# Shaping a nanobody against an Acinetobacter DUF2290 protein

The target was a DUF2290 domain-containing protein from Acinetobacter, possibly just one domain of it.

Target sequence: MPLTPSDIINEIRAIDELFFKNSLIDKYNSYSLKEHPENKTEICISSCKDISFTLSSMSYKDLYDESYKRNLFNYLMLDGAIIQLNYLFNKNKIYKHRLAYLPNPNMEAFQHEPDIYIEQPMYAEIIEPSIVPVPIRFDYDETAFEEFNHPKSHLTLGQYKNCRIATSSPVSPLVFIDFVLRSFYNTAYKSYNQGIRYPKRFFEPTITEGEKSFLHMNMIR

The binder was a 124-residue nanobody, whose three binding loops are called CDR1, CDR2 and CDR3.

Starting sequence: EVQLVESGGGVVQPGGSLRLSCAASGFTGSWRQMYWYRQAAGIERELIAAITRSGYTYYVDSVKGRFTISRDNSENTMYLQMNSLRAEDTGLYYCARVSLSAAFSGNLEEYTSWGQGTLVTVSS

Modelled complex:
């Protein structure tokens, strides 16, 4: 059975518990479940009903600052990184998602005034002076599909307009959070890896055979 | 050396209320998150509520709407207001906190301080 809106909500609830139980976040906003005309169901950040300001033309710092000021995040990590989870379903079939990890653009300030955080190993990966924060996004969009140039499901690095690395399928909340923790908070991840539970249901593959001939991400078990 | 002391437990009838307190001493730094856990006989401790340094709160579904976690502005005392108590709320209630200033070895448990617990009995 493919993932439904209810499955996504259950995964978000599991992430909430994981983050609070392991003391990984500073602030959080409840998800909102919105029903739209034409049998569309949206799971979004409860603090924002209008996301029209998410402009690709903004500088990264401005995008981050605006997101922070307007509380447009599901989670604010202790290092200031923003996590956003948005899903749109059409009759229980995934139609769009946007999952973003937006690191704090002022990481140098965090790294230079770290007296609260410098001795905590869960931030070992981000307090190194050589780290360059890179925003990442996992997008799914059936309507913009163009084989090779705009895979239905893709990863974007650093807000480069044409960076679209094909991924094998849409990404569930738990899969995304596991990736974020393993990649950017690995010391913390090792402390509680027993607490992460993957769903029994999966999104169906959306990558094309042609797209598989290029470097791509495979998330299928 | 951090010491946490829970208080406010007791015997109460179903539908009643109790307010638990968690006082900390021997602590000179800040904490990043504080918790309430409960343990029924023969069962592992379960998280029931948490509060972040910024004051954001979390509750498991079984207590949401009935329990309220809060803290003193001095940051040395945490509270759990328990309303509409049920028989299944019976158990030993622990507070815990994670230090921001303690050295880590990569194990969160080493940086978590626990109290001794305070017993709550909801007579049915």
């Amino acid at each position: 059975m493919p993932l439904t809106p209810s499955d996504i909500i259950n995964e978000i609830r599991a992430i909430d518990e994981l983050f609070f139980k392991n003391s990984l976040i500073d602030k959080y906003n409840s998800y909102s479940l919105k029903e739209h005309p034409e049998n569309k169901t949206e799971i979004c950040i409860s603090s924002c009903k209008d996301i029209s300001f998410t402009l690709s033309s903004m500088s990264y710092k401005d995008l981050y600052d605006e997101s922070y000021k307007r509380n447009l995040f599901n989670y604010l990590m202790l290092d200031g990184a923003i996590i956003q989870l948005n899903y749109l379903f059409n009759k229980n079939k995934i139609y769009k998602h946007r999952l973003a990890y937006l690191p704090n653009p002022n990481m140098e300030a965090f790294q230079h005034e770290p007296d609260i955080y410098i001795e905590q190993p869960m931030y070992a990966e981000i307090i190194e002076p050589s780290i360059v924060p890179v925003p990442i996004r996992f997008d799914y969009d059936e309507t913009a599909f163009e084989e090779f140039n705009h895979p239905k499901s893709h990863l974007t690095l650093g807000q480069y307009k044409n960076c679209r690395i094909a991924t094998s399928s849409p990404v569930s909340p738990l899969v995304f959070i596991d990736f974020v923790l393993r990649s950017f908070y690995n010391t913390a991840y090792k402390s509680y890896n027993q607490g992460i539970r993957y769903p029994k249901r999966f999104f169906e593959p959306t990558i094309t055979e042609g797209e598989k001939s290029f470097l791509h991400m495979n998330m299928i078990r | 050396e951090v010491q946490l002391v829970e208080s406010g437990g007791g015997v109460v009838q179903p539908g009643g209320s109790l307010r638990l307190s968690c006082a900390a001493s021997g602590f000179t730094g800040s904490w990043r998150q504080m918790y309430w856990y409960r343990q029924a006989a023969g069962i592992e401790r379960e998280l029931i509520a948490a509060i972040t340094r910024s004051g954001y709160t979390y509750y498991v579904d079984s207590v949401k709407g009935r329990f309220t976690i809060s803290r003193d502005n001095s940051e040395n005392t945490m509270y759990l207001q328990m309303n509409s108590l049920r028989a299944e709320d019976t158990g030993l209630y622990y507070c815990a906190r994670v230090s921001l200033s303690a050295a880590f070895s990569g194990n969160l448990e080493e940086y978590t301080s626990w109290g001794q617990g305070t017993l709550v009995t909801v007579s049915s």

The target site comprised helical residues between D16 and N22, a loop at S23–I25 and a strand at D26–Y28, together with L78, I126 and residues between Y185 and Y192. Numbering is sequential along each chain and follows no antibody scheme.

All structures and outcomes here were computed, and none was checked by experiment. Each mutant was compared with the parent sequence, meaning the best design up to that point.

## 1. Y58A+A103S+L108I

The Y58A+A103S+L108I mutant was predicted to bind worse and was dropped. It removed an aromatic ring from CDR2 and modestly altered CDR3. Neither it nor the parent sequence could be placed reliably on the target, so contacts offered no explanation.

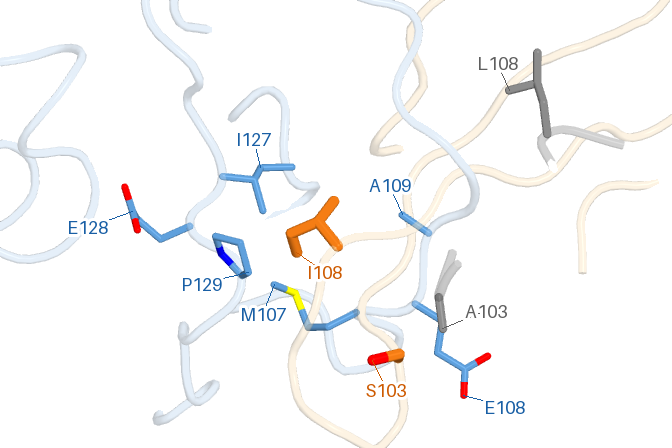
L108I and A103S near target M107–A109 and I127–P129, with the old binder laid onto the new pose (old side chains gray, new ones orange, target residues blue). Only one of the repeated predictions is pictured each time, with dashes for its possible hydrogen bonds; the description keeps to bonds found in a majority of the models.

## 2. L100A+A103L

For L100A+A103L, expected binding was weaker than that of the parent sequence, which was retained. The pair effectively moved a leucine along CDR3, but without a dependable pose the cause remained unclear.

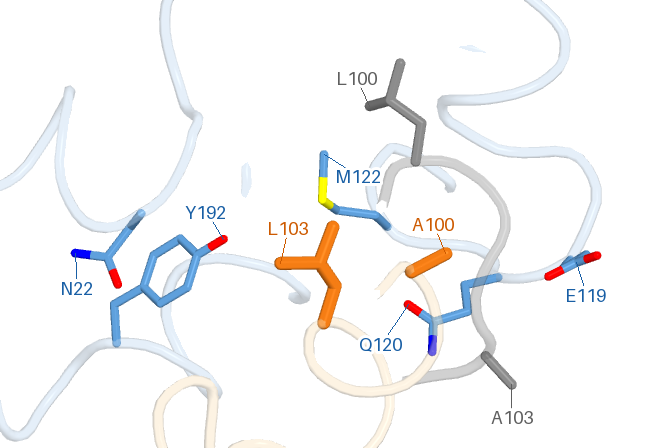
A103L and L100A near target N22, E119, Q120, M122 and Y192, with the old binder laid onto the new pose.

## 3. Y56S

Given Y56S, the nanobody was predicted to bind far better. A well-defined pose emerged, in which S56 of CDR2 lay against target K27 and hydrogen-bonded to the backbone of target Y28. A short side chain ending in a hydroxyl probably let the loop approach this strand more closely than tyrosine allowed. This mutant became the parent sequence.

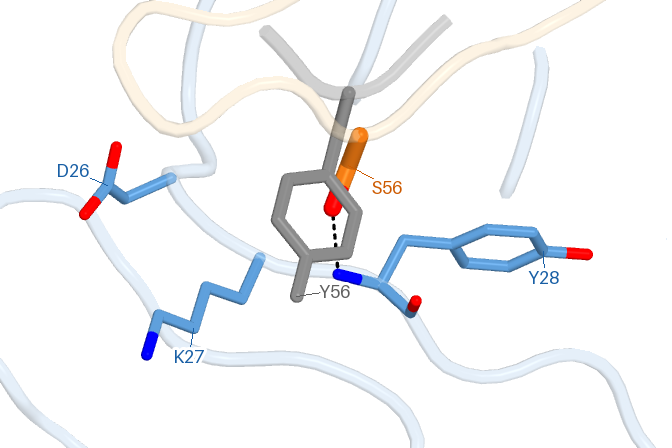
Y56S beside target D26, K27 and Y28.

## 4. Q33L+T57L

Compared with the parent sequence, Q33L+T57L was expected to bind far more weakly. In CDR1, Q33 had rested against target F20 and S23 and hydrogen-bonded to the F20 backbone, while T57 of CDR2 only grazed target F20 and Y28. The mutant had no reliable pose and was dropped. Leucine's side chain cannot make that hydrogen bond, a plausible cause, although neither replacement was tested alone.

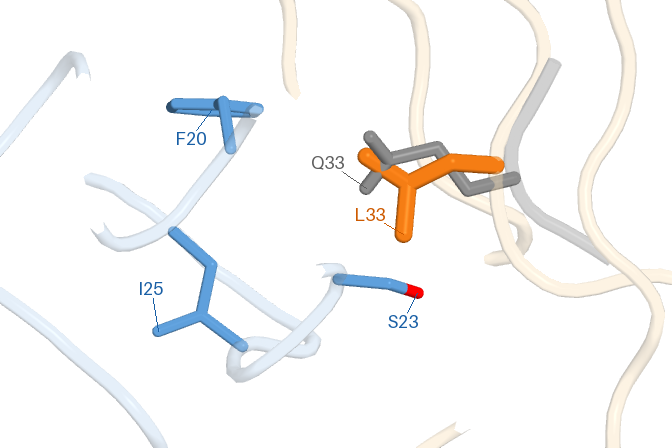
Q33L beside target F20, S23 and I25.

## 5. S56L

As for S56L, predicted binding ended up far worse, so serine stayed. Leucine added bulk and removed the hydroxyl next to the backbone of target Y28. Either change could explain why the pose became uncertain.

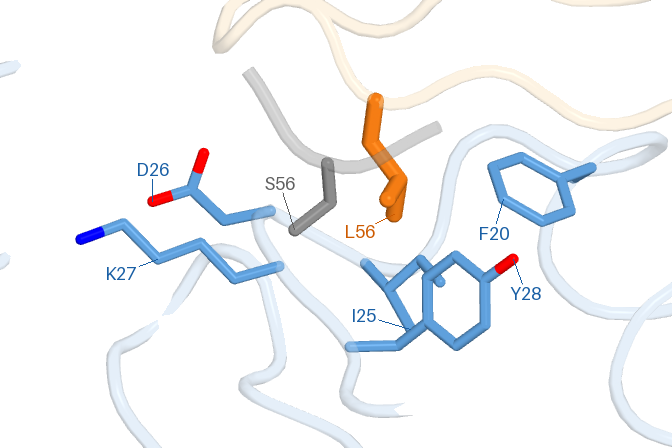
S56L near target F20 and I25–Y28.

## 6. Y58I

The Y58I mutant was predicted to bind much worse and was discarded. Y58 of CDR2 had lain across D16, E17 and F20 of the target helix, whereas isoleucine gave no settled pose. Hydrophobicity alone was apparently a poor substitute for tyrosine's broad ring and polar tip.

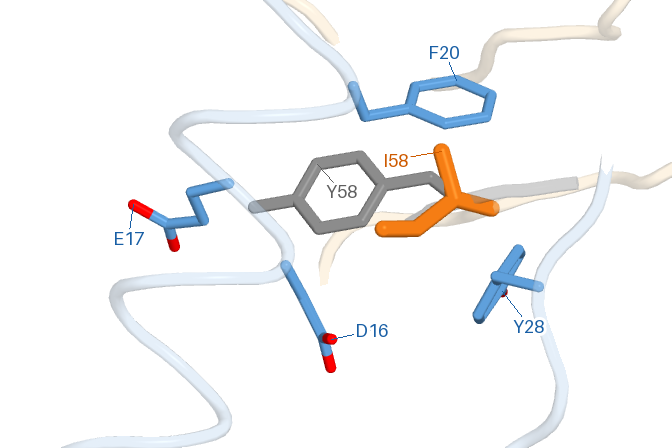
Y58I near target D16, E17, F20 and Y28.

## 7. S30N+S56W+A102H

For S30N+S56W+A102H, expected binding fell far below that of the parent sequence. S30 of CDR1 had made no lasting contact, and A102 of CDR3 only brushed target Q120. The mutant could not be placed reliably and was dropped. Tryptophan at position 56 was the likeliest culprit, given the leucine result, but its effect was not isolated.

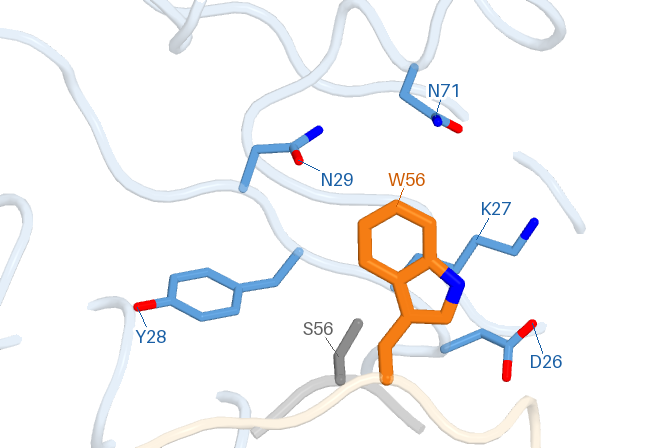
S56W near target D26–N29 and N71.

## 8. T57F+Y58K

With T57F+Y58K, the nanobody was predicted to bind far worse, and neither replacement was kept. Phenylalanine enlarged a lightly engaged CDR2 position, while lysine removed the ring covering target D16, E17 and F20. No clear pose remained. A positive charge might seem suited to those two acids, but it did not rescue this pair.

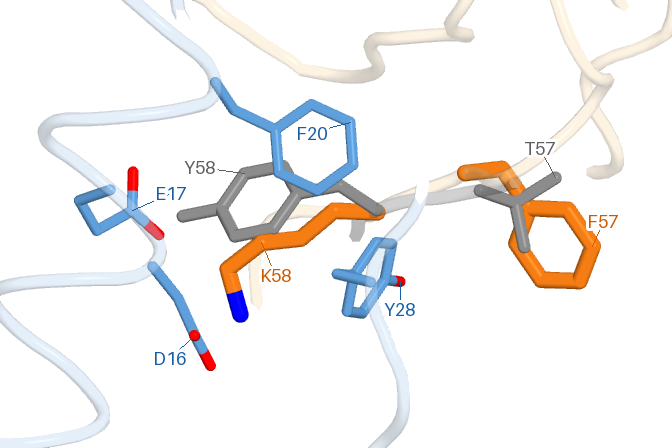
Y58K and T57F near target D16, E17, F20 and Y28.

## 9. R53Y+L108Q

R53Y+L108Q was expected to bind much more weakly than the parent sequence and was set aside. R53 of CDR2 had only skimmed target D26, as L108 of CDR3 had target K21, yet the pose became uncertain. Lost attraction between arginine and aspartate may have contributed, but such light contacts explained little.

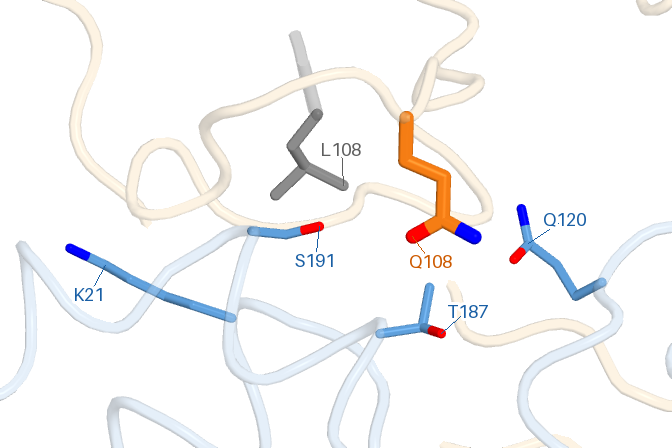
L108Q near target K21, Q120, T187 and S191, with the mutant laid onto the earlier pose.

## 10. S56T+A102V+S105T

As for S56T+A102V+S105T, modelled binding came out worse, and the parent sequence stood. In a shifted pose, binder T56 lay against target K27 and Y28 but hydrogen-bonded to the backbone of D26 instead of Y28. In CDR3, V102 grazed target I118 and P121, and T105 lost serine's faint contact with target S191.

Binder R32 gained a salt bridge to target E119, but binder Y58 and F104 lost contact with target E17 and L24, respectively. The lost packing may have outweighed the new charge pair.

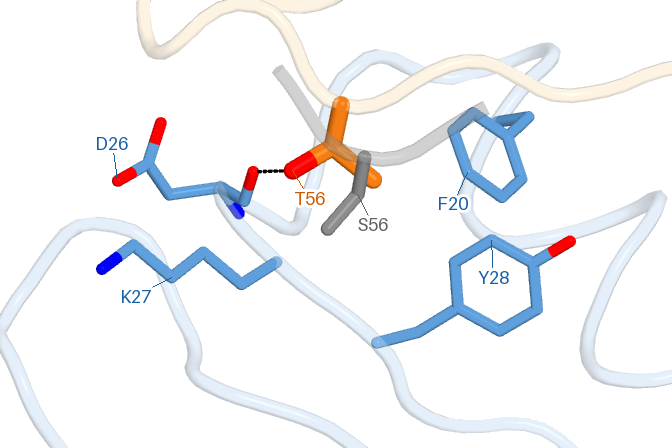
S56T near target F20 and D26–Y28.

## 11. Y58E

The Y58E mutant was predicted to bind far worse and was rejected. It had no dependable pose. Glutamate removed the aromatic surface and probably added repulsion from target D16 and E17, although the isoleucine result suggested that losing tyrosine was costly enough by itself.

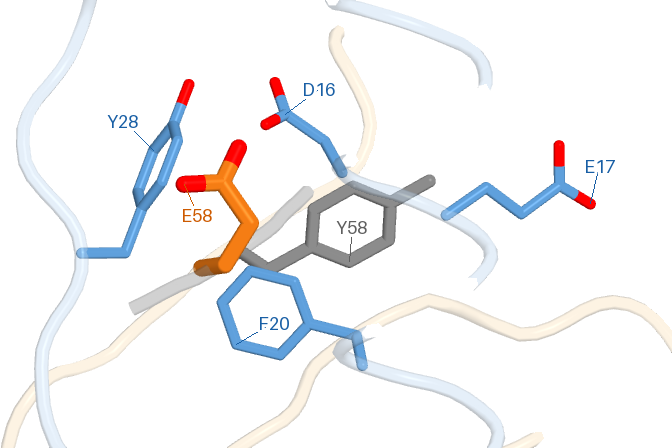
Y58E near target D16, E17, F20 and Y28.

## 12. R32G+T52R+F104W

For R32G+T52R+F104W, expected binding was far weaker, and the mutant was dropped. R32 of CDR1 had only brushed target I116. T52 of CDR2 had nestled against target F20 and D26, hydrogen-bonding to the D26 backbone, and F104 of CDR3 had sat among target L24, M122, Y123 and A188. No reliable pose survived. Larger side chains may have crowded either spot, while glycine may have loosened CDR1.

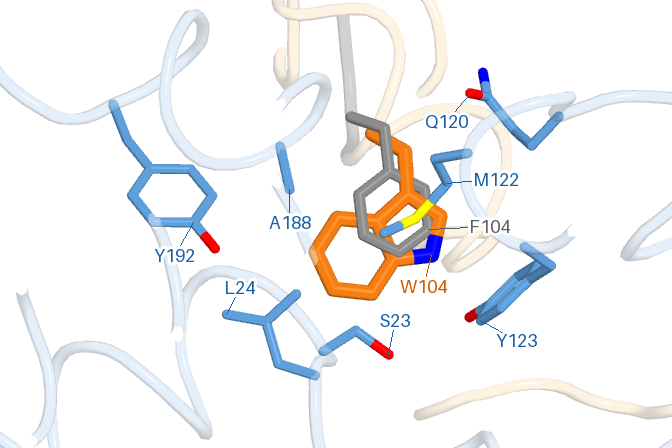
F104W near target L24, M122, Y123, A188 and Y192, with the mutant laid onto the earlier pose.

## 13. Y58D+G106K

Given Y58D+G106K, the nanobody was predicted to bind much worse. Aspartate replaced the ring beside the target's acidic D16 and E17, and lysine replaced a CDR3 glycine that had just reached target S191. The mutant lacked a clear pose and was discarded. This fitted the other results at position 58, though losing glycine's flexibility could also have mattered.

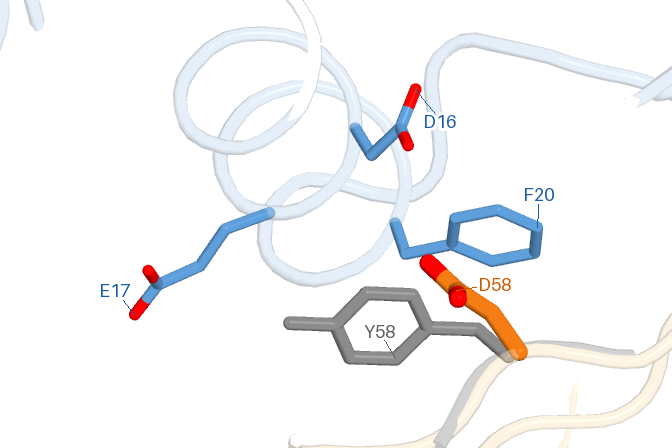
Y58D near target D16, E17 and F20, with the mutant laid onto the earlier pose.

## 14. Q33T+R53Y

Relative to the parent sequence, Q33T+R53Y was expected to bind far more weakly and was not kept. Its pose was uncertain. Threonine is polar but may have been too short to reproduce glutamine's bond to the backbone of target F20. R53Y, beside target D26, had also appeared in mutant 9, so either replacement could have been responsible.

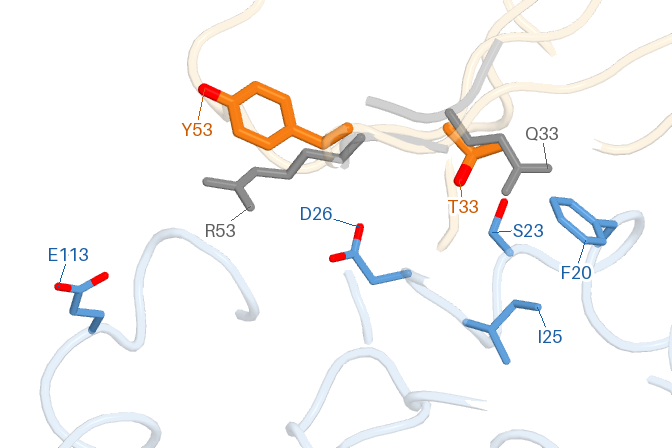
Q33T and R53Y near target F20, S23, I25, D26 and E113.

## 15. M34L+S99P+L100A

As for M34L+S99P+L100A, predicted binding ended up better, and this became the parent sequence. Position 34 in CDR1 made no steady contact before or after. In CDR3, P99 gave up serine's light touch on target E119, and A100 lost leucine's packing against target I116. Contacts therefore did not explain the gain. Proline may have stiffened the loop, but all three replacements came together.

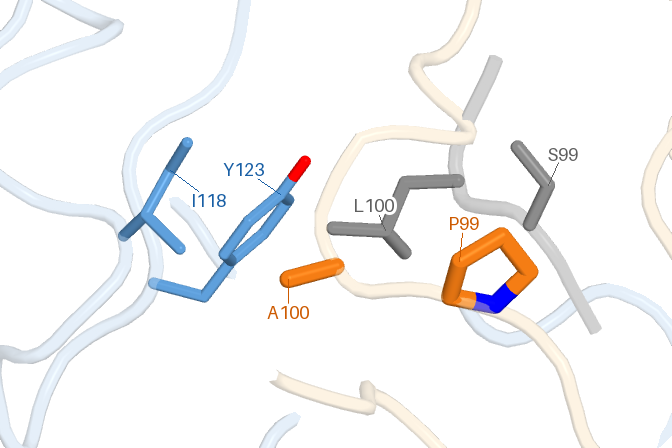
L100A and S99P near target I118 and Y123, with the old binder laid onto the new pose.

## 16. S101T+A103K

The S101T+A103K mutant was predicted to bind better and was carried forward. Neither CDR3 position held a steady target contact before or after. Neighbouring binder F104, however, gained packing against target I126, suggesting an indirect benefit through the shape of the loop.

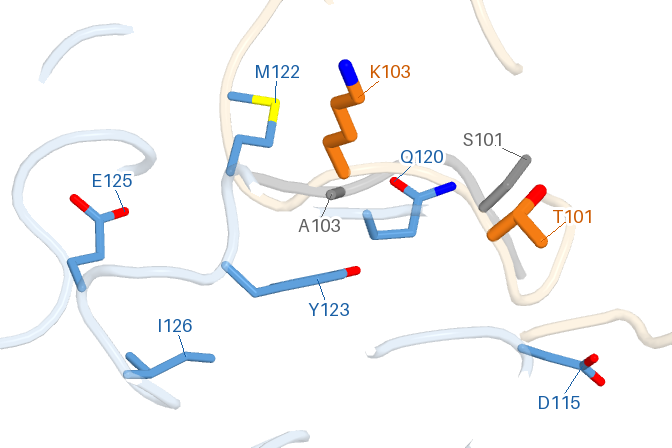
A103K and S101T near target D115, Q120, M122, Y123, E125 and I126.

## 17. S56Y+K103L+S105A

For S56Y+K103L+S105A, expected binding was far weaker than that of the parent sequence, which was retained. Binder Y56 still lay against target K27 and Y28 but lacked serine's hydrogen bond to the backbone. In CDR3, L103 gained packing against target E119 and P121, while A105 traded serine's contact with target T187 for glancing ones with K21–S23.

The pose shifted. Binder S54 bonded to target D26 itself rather than its backbone, and binder F104 left target L78 and I126 for P121. The new contacts apparently did not repay the lost ones.

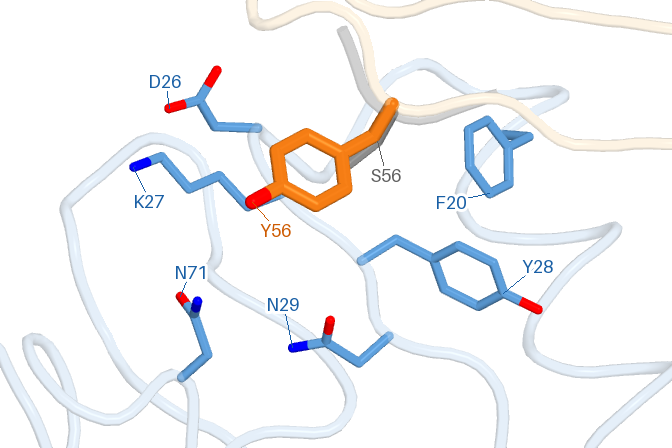
S56Y near target F20, D26–N29 and N71.

## The resulting design and what the target asked of it

The best design was mutant 16, carrying M34L+Y56S+S99P+L100A+S101T+A103K. It had a well-defined modelled interface and was predicted to bind far better than the starting nanobody.

Final sequence: EVQLVESGGGVVQPGGSLRLSCAASGFTGSWRQLYWYRQAAGIERELIAAITRSGSTYYVDSVKGRFTISRDNSENTMYLQMNSLRAEDTGLYYCARVPATAKFSGNLEEYTSWGQGTLVTVSS

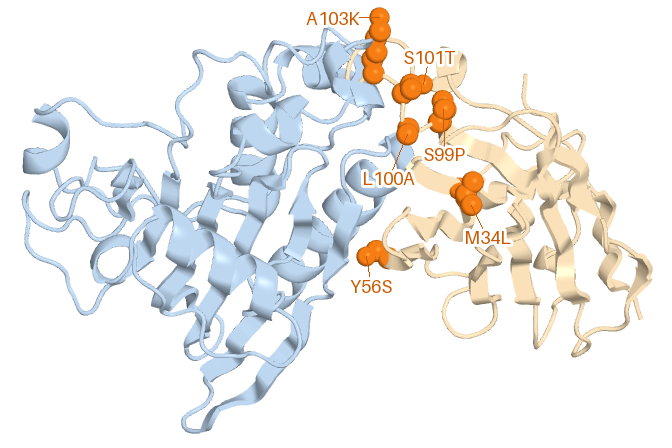
The final complex, with the target pale blue, the binder pale orange and side chains that differ from the start as orange spheres.

The predictions favored small hydroxyl-bearing residues along the target's D26–Y28 strand, where binder T52, S54 and S56 all hydrogen-bonded to backbone. At the target helix, they favored binder Y58 lying across D16, E17 and F20, and the long, polar binder Q33 reaching the F20 backbone. Binder F104 supplied an aromatic anchor among target L24, L78, I126 and Y185. Binder R32 added a hydrogen bond to target S23, and binder Y35 and L47, which were never varied, held target K21.

The evidence was cleanest for serine at 56 and tyrosine at 58, the only positions changed alone. The predictions disfavored bulk at 56 and aliphatic or charged residues at 58, and less directly any disturbance of binder Q33, T52, R53 or F104. With that core in place, they favored leaving it intact and adjusting the supporting loop residues, chiefly those just before binder F104.